The target is small ribosomal subunit protein bS6.

Target sequence: MRHYEIVLLVHPDQSEQVPAMLERYKTLVTAANGKVHRVEDWGRFQLAYMINKLAKAHYLCLNIECSKETLAEIETGFRFNDAVLRHLTVKRDKAETGPSAVMKRVEKEEARKSSQQETAA

Starting minibinder sequence: GEREEAKREAREALERYRRAAEESGDPEEAELYINIAAVYVFYGLGLKPKKKKYSFEELEEVLEAQ

A model of the two together, with the target as the first chain:
């Protein structure tokens, strides 16, 4: 078992598919006795470098513990999913369980938007 | 505090993704790693990019200015 961080860049128009694809990837990990330590939905961000002429992508960050065989199965799923533009997998030294700085910022921005809507009403 | 921890996380992420890009040796793959590092540096610290494209060196300069 190894620790991996997978960043998924999903087509910005396919955000509706995200909950279902995350459940599939989580199930692949847990069914093989791996662990899902953190799953973060960062939302849509501007790309510094365009992908397939798209200027934005929906970012997901998964921190999992699984075998190389399980990782290969998950990555095969990305190739069969047309909504996944790119993925990047980095081996980590340890589990990441607390929210990332990016996720904390996303949560703060969502809270700000909710307050702004209430104030504007 | 929280901002100091966010800066440490951004620095660590920048180093992690820069190293991954160097190990791949593929310039096109490096661009994907830069996309991720930029999220940590800008959005992790609540900053807005001032231009569209950044190199790893430029991201490091942004971080050091914080």
């Amino acid at each position: 078992m190894r620790h991996y961080e997978i960043v998924l860049l999903v087509h910005p128009d396919q955000s509706e598919q995200v909950p279902a694809m995350l459940e599939r990837y989580k199930t692949l990990v847990t069914a093989a006795n791996g662990k899902v330590h953190r799953v973060e939905d960062w939302g849509r961000f501007q790309l510094a470098y365009m992908i397939n002429k798209l200027a934005k992508a929906h970012y997901l960050c998964l921190n999992i513990e699984c075998s190389k065989e399980t990782l290969a199965e998950i990555e095969t799923g990305f190739r069969f999913n047309d909504a996944v533009l790119r993925h990047l997998t980095v081996k980590r030294d340890k589990a990441e369980t607390g929210p990332s700085a990016v996720m904390k910022r996303v949560e703060k921005e969502e809270a700000r938007k909710s307050s702004q809507q209430e104030t504007a009403a | 505090g929280e901002r100091e921890e966010a800066k440490r996380e951004a620095r660590e992420a920048l180093e992690r993704y820069r190293r991954a890009a160097e190990e791949s040796g593929d310039p096109e793959e490096a661009e994907l790693y830069i996309n991720i590092a930029a999220v940590y540096v800008f959005y992790g610290l609540g900053l807005k990019p001032k231009k569209k494209k950044y190199s790893f060196e430029e991201l490091e300069e942004v971080l050091e200015a914080q």

All structures and binding effects described here are computational predictions, and none has been measured experimentally.

The first candidate carries Ala20→Val in binder helix 1, where the alanine only grazes target Val90. After this edit, the binder is predicted to match the starting design in affinity, so the starting design remains the current lead. Val20 makes no lasting contact with the target, which may be why the added bulk brings nothing. Elsewhere, binder Glu29 gains a salt bridge to target Arg86 and binder Leu45 a backbone hydrogen bond to target Arg105, without evident benefit.

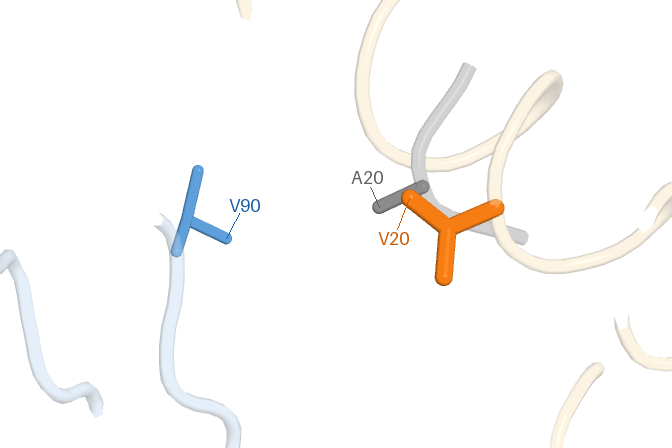
Binder edit Ala20→Val beside target Val90, with the old side chain in gray, the new one in orange and the target in blue. In every panel, a dashed line is a polar contact in that particular model; the text follows the consensus of the predictions, so the two can differ.

Ile36→Asn alters a helix 2 residue that rests against target Val7 and Leu88. The variant's modelled grip is no tighter or looser than before, and the edit is not retained. Asn36 lies against the same strand residues, suggesting that a side chain of similar size can fill this space even when polar.

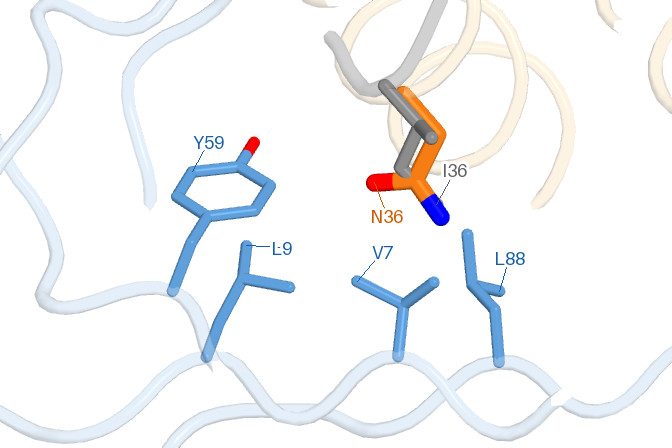
Binder edit Ile36→Asn with target Val7, Leu9, Tyr59 and Leu88.

Lys53→Glu reverses the charge of a binder loop residue that leans on target Tyr49. The computed verdict is that the edit is inconsequential, and Lys53 stays. Glu53 still meets Tyr49, so this contact probably depends on the aliphatic stem more than the charged tip. Binder Tyr43 also gains a hydrogen bond to the backbone of target Gln46, while binder Arg16 loses its packing against target Arg92.

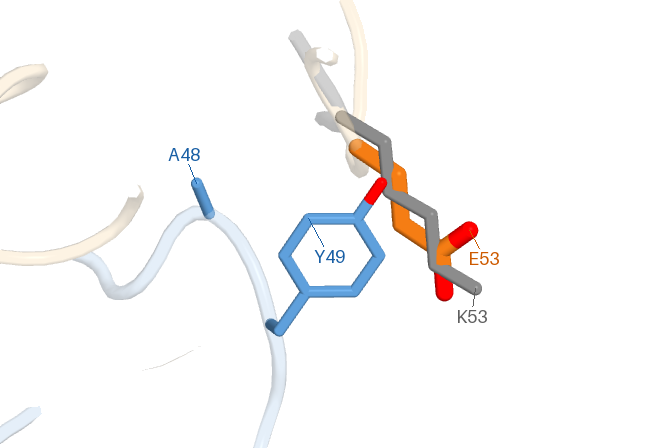
Binder edit Lys53→Glu near target Ala48 and Tyr49.

Tyr43→Pro replaces a ring late in binder helix 2 that contacts target Phe45. This variant is expected to bind on par with the current lead and is set aside. Proline keeps the Phe45 contact, which evidently does not require an aromatic partner. In addition, binder Glu29 pairs with target Arg86, and binder Ile36 reaches target Leu9.

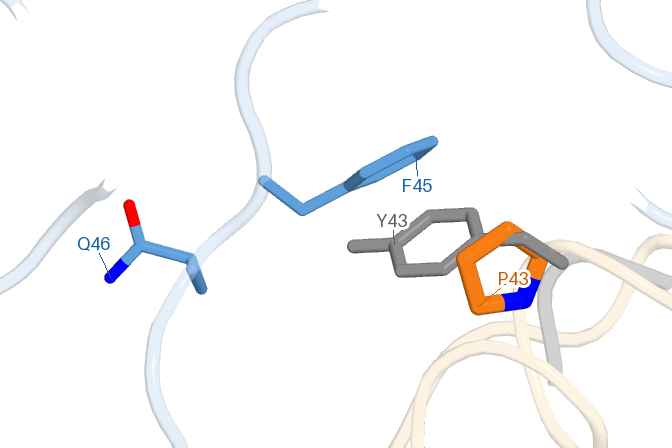
Binder edit Tyr43→Pro with target Phe45 and Gln46.

Glu9→Leu changes a helix 1 residue that sits against target Ser100 and Ala101 and hydrogen-bonds to the Ala101 backbone. Relative to the current lead, the candidate is predicted to bind worse, so Glu9 is kept. Leu9 has no stable contact with the target. Its hydrocarbon side chain cannot accept a hydrogen bond, and losing that anchor is the likely cost.

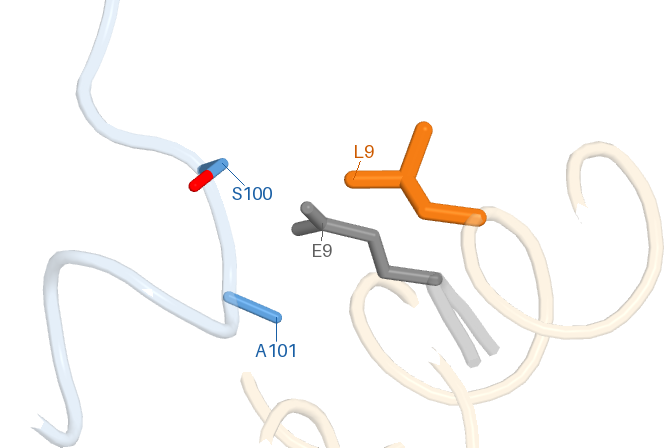
Binder edit Glu9→Leu beside target Ser100 and Ala101.

Gly46→Glu adds a side chain in the binder loop after helix 2, where glycine lightly brushes target Arg105. After this edit, computed affinity is level with that of the current lead, which is unchanged. Glu46 lies along Arg105 and forms a salt bridge with target Lys108. The charges are complementary, but the cost of desolvating and ordering flexible side chains may cancel their attraction.

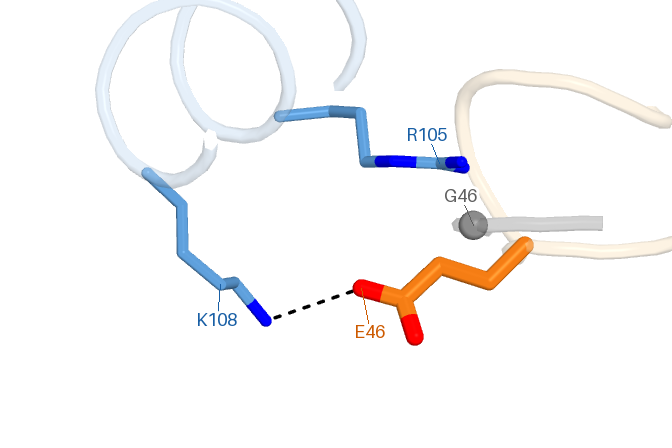
Binder edit Gly46→Glu with target Arg105 and Lys108.

Glu9→Arg puts a long, positive side chain in place of the binder glutamate that engages target Ser100 and the Ala101 backbone. The predicted grip is looser than before, and the edit is dropped. Arg9 gives up those contacts and instead forms a salt bridge with target Glu96. Together with the leucine result, this suggests that the position needs a hydrogen-bond acceptor for the target backbone, which a different ion pair does not replace.

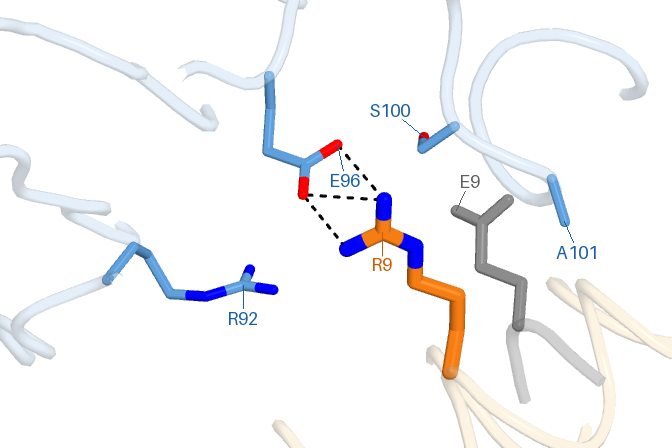
Binder edit Glu9→Arg among target Arg92, Glu96, Ser100 and Ala101.

Lys52→Pro affects a binder loop residue in marginal contact with target Leu47 and Ala48. The prediction finds the edit neutral, and it is not carried forward. Pro52 only skims Ala48. With so little contact either way, neither the lost charge nor the more restricted backbone appears to matter.

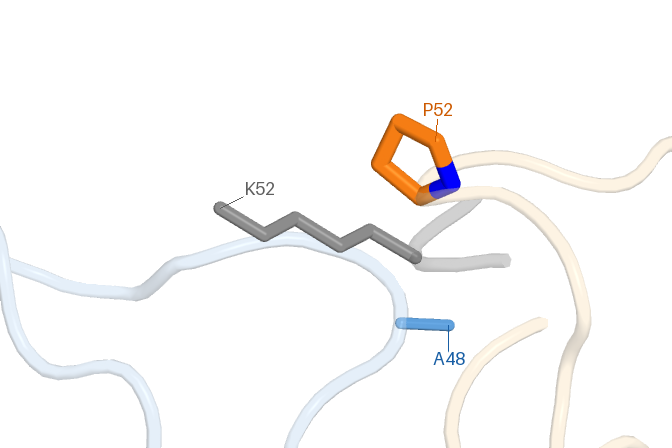
Binder edit Lys52→Pro near target Ala48.

Tyr54→Phe removes the hydroxyl from a binder loop residue whose backbone hydrogen-bonds to target Tyr49. The variant is expected to bind more strongly and becomes the current lead. Phe54 preserves that bond, and binder Leu45 gains a backbone hydrogen bond to target Arg105. The Leu45 bond also appears with Ala20→Val, where it brings no gain, so the contacts do not readily explain the improvement.

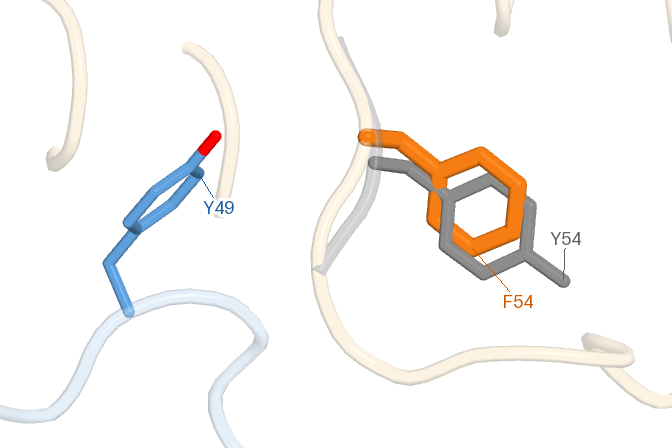
Binder edit Tyr54→Phe beside target Tyr49.

Glu2→Lys, made on the Phe54 background, reverses a charge at the start of binder helix 1 that pairs with target Lys108. Relative to the current lead, modelled binding is about the same, and Glu2 remains. The salt bridge disappears and Lys2 finds no consistent partner, implying that this ion pair contributes little.

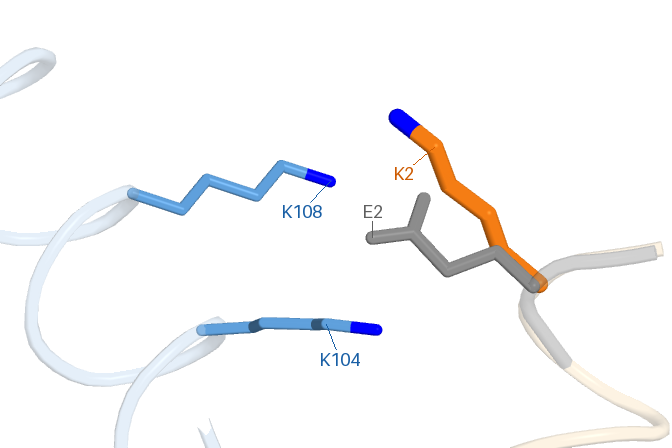
Binder edit Glu2→Lys with target Lys104 and Lys108.

Ile34→Thr places a smaller, more polar residue where binder helix 2 meets target Tyr49. After the edit, the binder shows parity in predicted affinity, so the current lead stands. Thr34 has no sustained target contact, and binder Asn35 loses its packing against target Leu47 and Tyr49 and its hydrogen bond to the Tyr49 backbone. New packing may compensate: binder Tyr17, Leu32 and Tyr33 now meet target Glu5, Tyr49 and Val90, respectively.

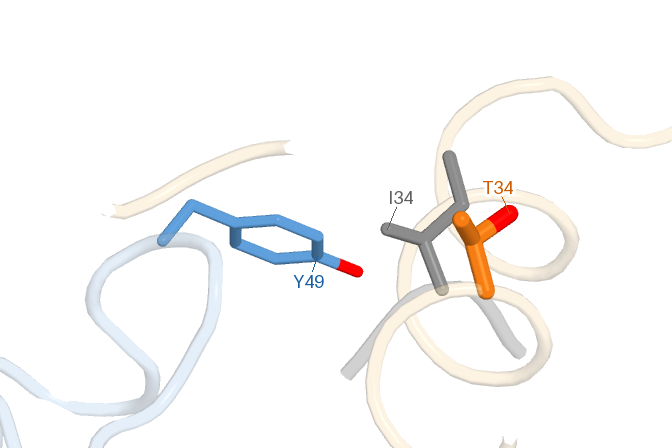
Binder edit Ile34→Thr next to target Tyr49.

Ala6→Tyr enlarges a helix 1 residue that just reaches target Ala101. The variant's computed hold on the target is weaker than before, and Ala6 is retained. Tyr6 presses against target Ala101 and Lys104 and hydrogen-bonds to target Lys108. These added contacts do not account for the loss, although the ring may crowd the target helix.

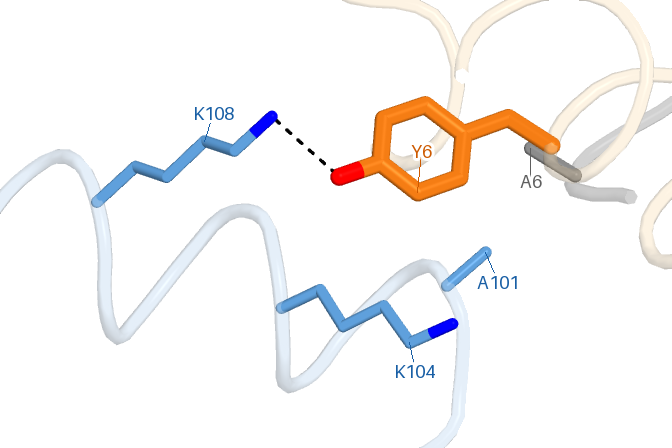
Binder edit Ala6→Tyr with target Ala101, Lys104 and Lys108.

Tyr43→Asn shortens a helix 2 side chain that, in the current lead, contacts target Phe45, Arg105 and Val106. The predicted effect is beneficial, and the candidate becomes the current lead, carrying Asn43 and Phe54. Asn43 keeps only the Phe45 contact, and binder Leu32 no longer meets target Ile51. A compact residue may sit more easily beside the target helix. Proline, also compact but neutral on the earlier background, could forfeit that advantage by straining the binder helix.

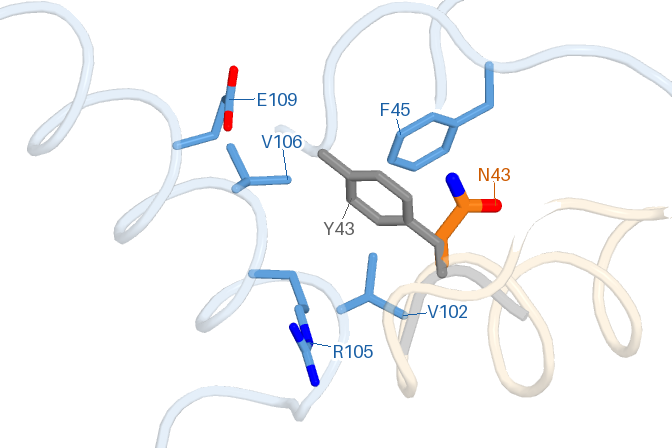
Binder edit Tyr43→Asn among target Phe45, Val102, Arg105, Val106 and Glu109.

Phe54→Tyr restores the hydroxyl to the binder loop residue that bonds through its backbone to target Tyr49. The variant is expected to bind far more weakly than the current lead, so Phe54 stays. The backbone bond persists, but binder Arg16 loses a salt bridge to target Glu5. Both directions of this exchange favor phenylalanine. The local contacts do not show why, though the hydroxyl might affect how the loop settles against the rest of the binder.

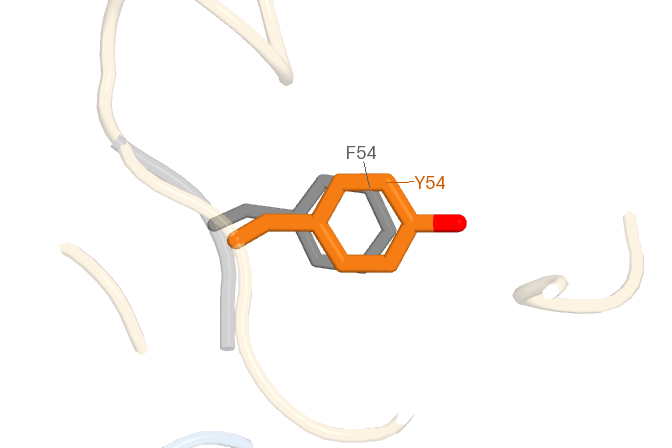
Binder edit Phe54→Tyr, with no target residue near enough to be drawn.

Tyr33→Ala removes a helix 2 ring that lies against target Leu88. Relative to the current lead, the candidate is predicted to bind far better and takes its place, adding Ala33 to Asn43 and Phe54. Ala33 makes only glancing contact with Leu88, and binder Glu29 now rests against that target residue. One plausible reading is that the bulky ring keeps helix 2 from seating well on the target strand.

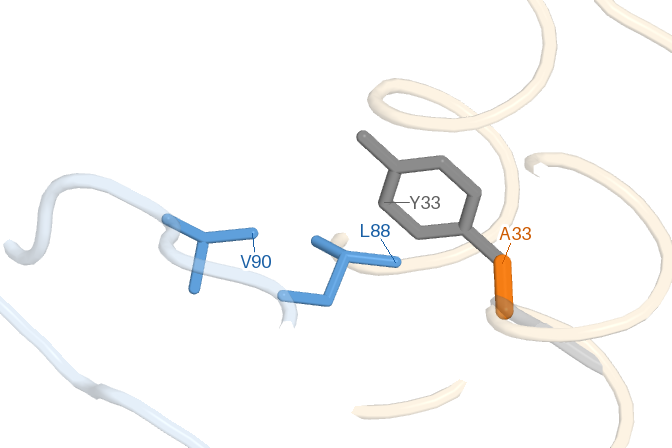
Binder edit Tyr33→Ala beside target Leu88 and Val90.

Asn43→Asp introduces a negative charge, with little change in shape, at the binder's contact with target Phe45. After this edit, modelled affinity is essentially unchanged, and Asn43 is kept. Asp43 maintains the Phe45 contact, consistent with compact size mattering more here than the difference between amide and carboxylate.

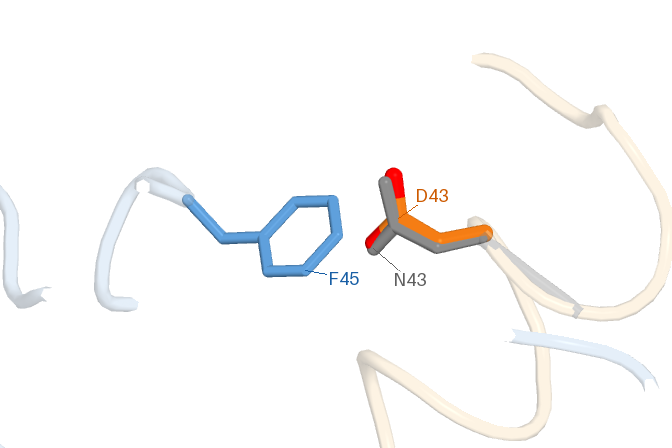
Binder edit Asn43→Asp next to target Phe45.

Glu29→Leu replaces a helix 2 residue that forms a salt bridge with target Arg86 and touches target Leu88. The predicted grip is neither tighter nor looser, leaving the current lead in place. Leu29 retains the Leu88 contact without the salt bridge. Either the ion pair is worth little, or nonpolar packing makes up for it.

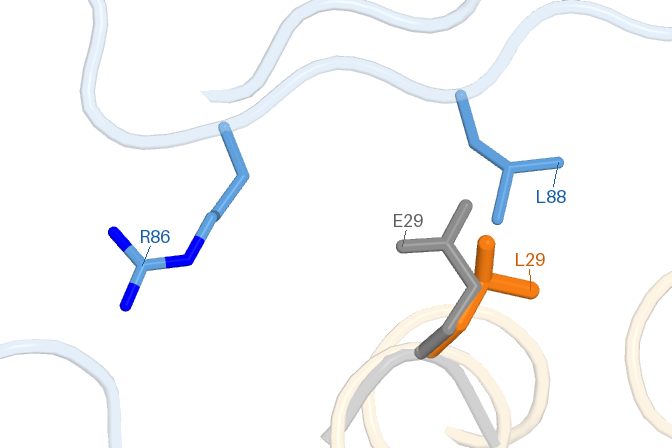
Binder edit Glu29→Leu with target Arg86 and Leu88.

Glu31→Met substitutes a flexible, nonpolar side chain for a helix 2 glutamate lying against target Tyr49. The computed effect is negligible, and the edit is not adopted. Met31 contacts the same ring, suggesting that either side chain offers adequate surface. Binder Glu29 loses its salt bridge to target Arg86, again with no apparent net penalty.

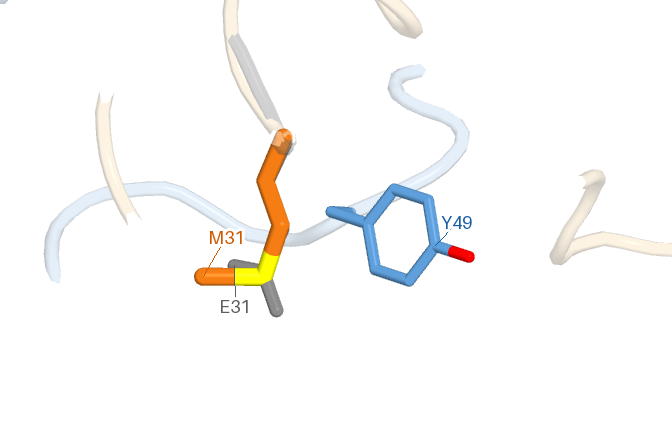
Binder edit Glu31→Met beside target Tyr49.

The best design overall is Tyr33→Ala/Tyr43→Asn/Tyr54→Phe, which is predicted to bind far better than the starting design.

Final minibinder sequence: GEREEAKREAREALERYRRAAEESGDPEEAELAINIAAVYVFNGLGLKPKKKKFSFEELEEVLEAQ

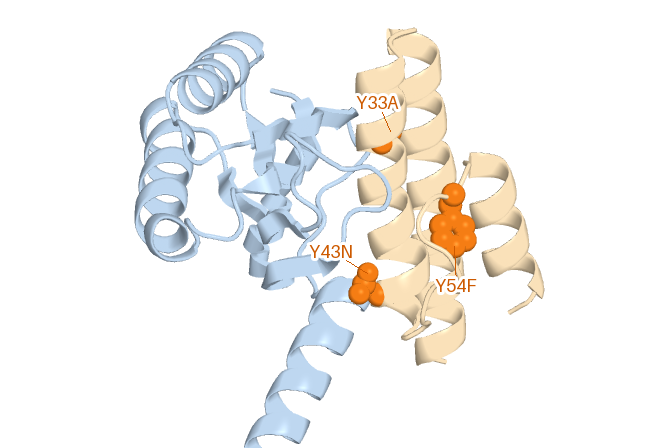
The whole final complex, with the target in pale blue, the binder in pale orange and the side chains changed by Tyr33→Ala/Tyr43→Asn/Tyr54→Phe as orange spheres.

The predictions favor a binder whose helix 2 presents a largely nonpolar face to the target's strands. Binder Leu32 and Ile36 together cover target Val7, Leu9, Arg86 and Leu88, while binder Val39 sits among target Trp42, Phe45, Tyr59 and Val102. Polar contacts surround this patch: binder Asn35 hydrogen-bonds to the backbone of target Ala48 and Tyr49, and binder Arg16, Tyr17 and Tyr40 converge on target Glu5. Apart from position 36, which tolerates asparagine, these positions are not varied, so their importance is inferred from the modelled structure.

Among the edited binder positions, the predictions favor glutamate at 9 to bond with the backbone of target Ala101, a small residue such as alanine at 33 beside target Leu88, a compact polar residue such as asparagine or aspartate at 43 against target Phe45, and phenylalanine at 54. They disfavor leucine or arginine at 9 and tyrosine at 6, 33, 43 or 54. Salt bridges from binder positions 2, 29 and 46 appear optional, and binder positions 31, 34 and 53 around target Tyr49 tolerate the substitutions tried. Overall, predicted affinity for this target benefits more from keeping the Glu9 anchor and trimming selected side chains than from adding contacts.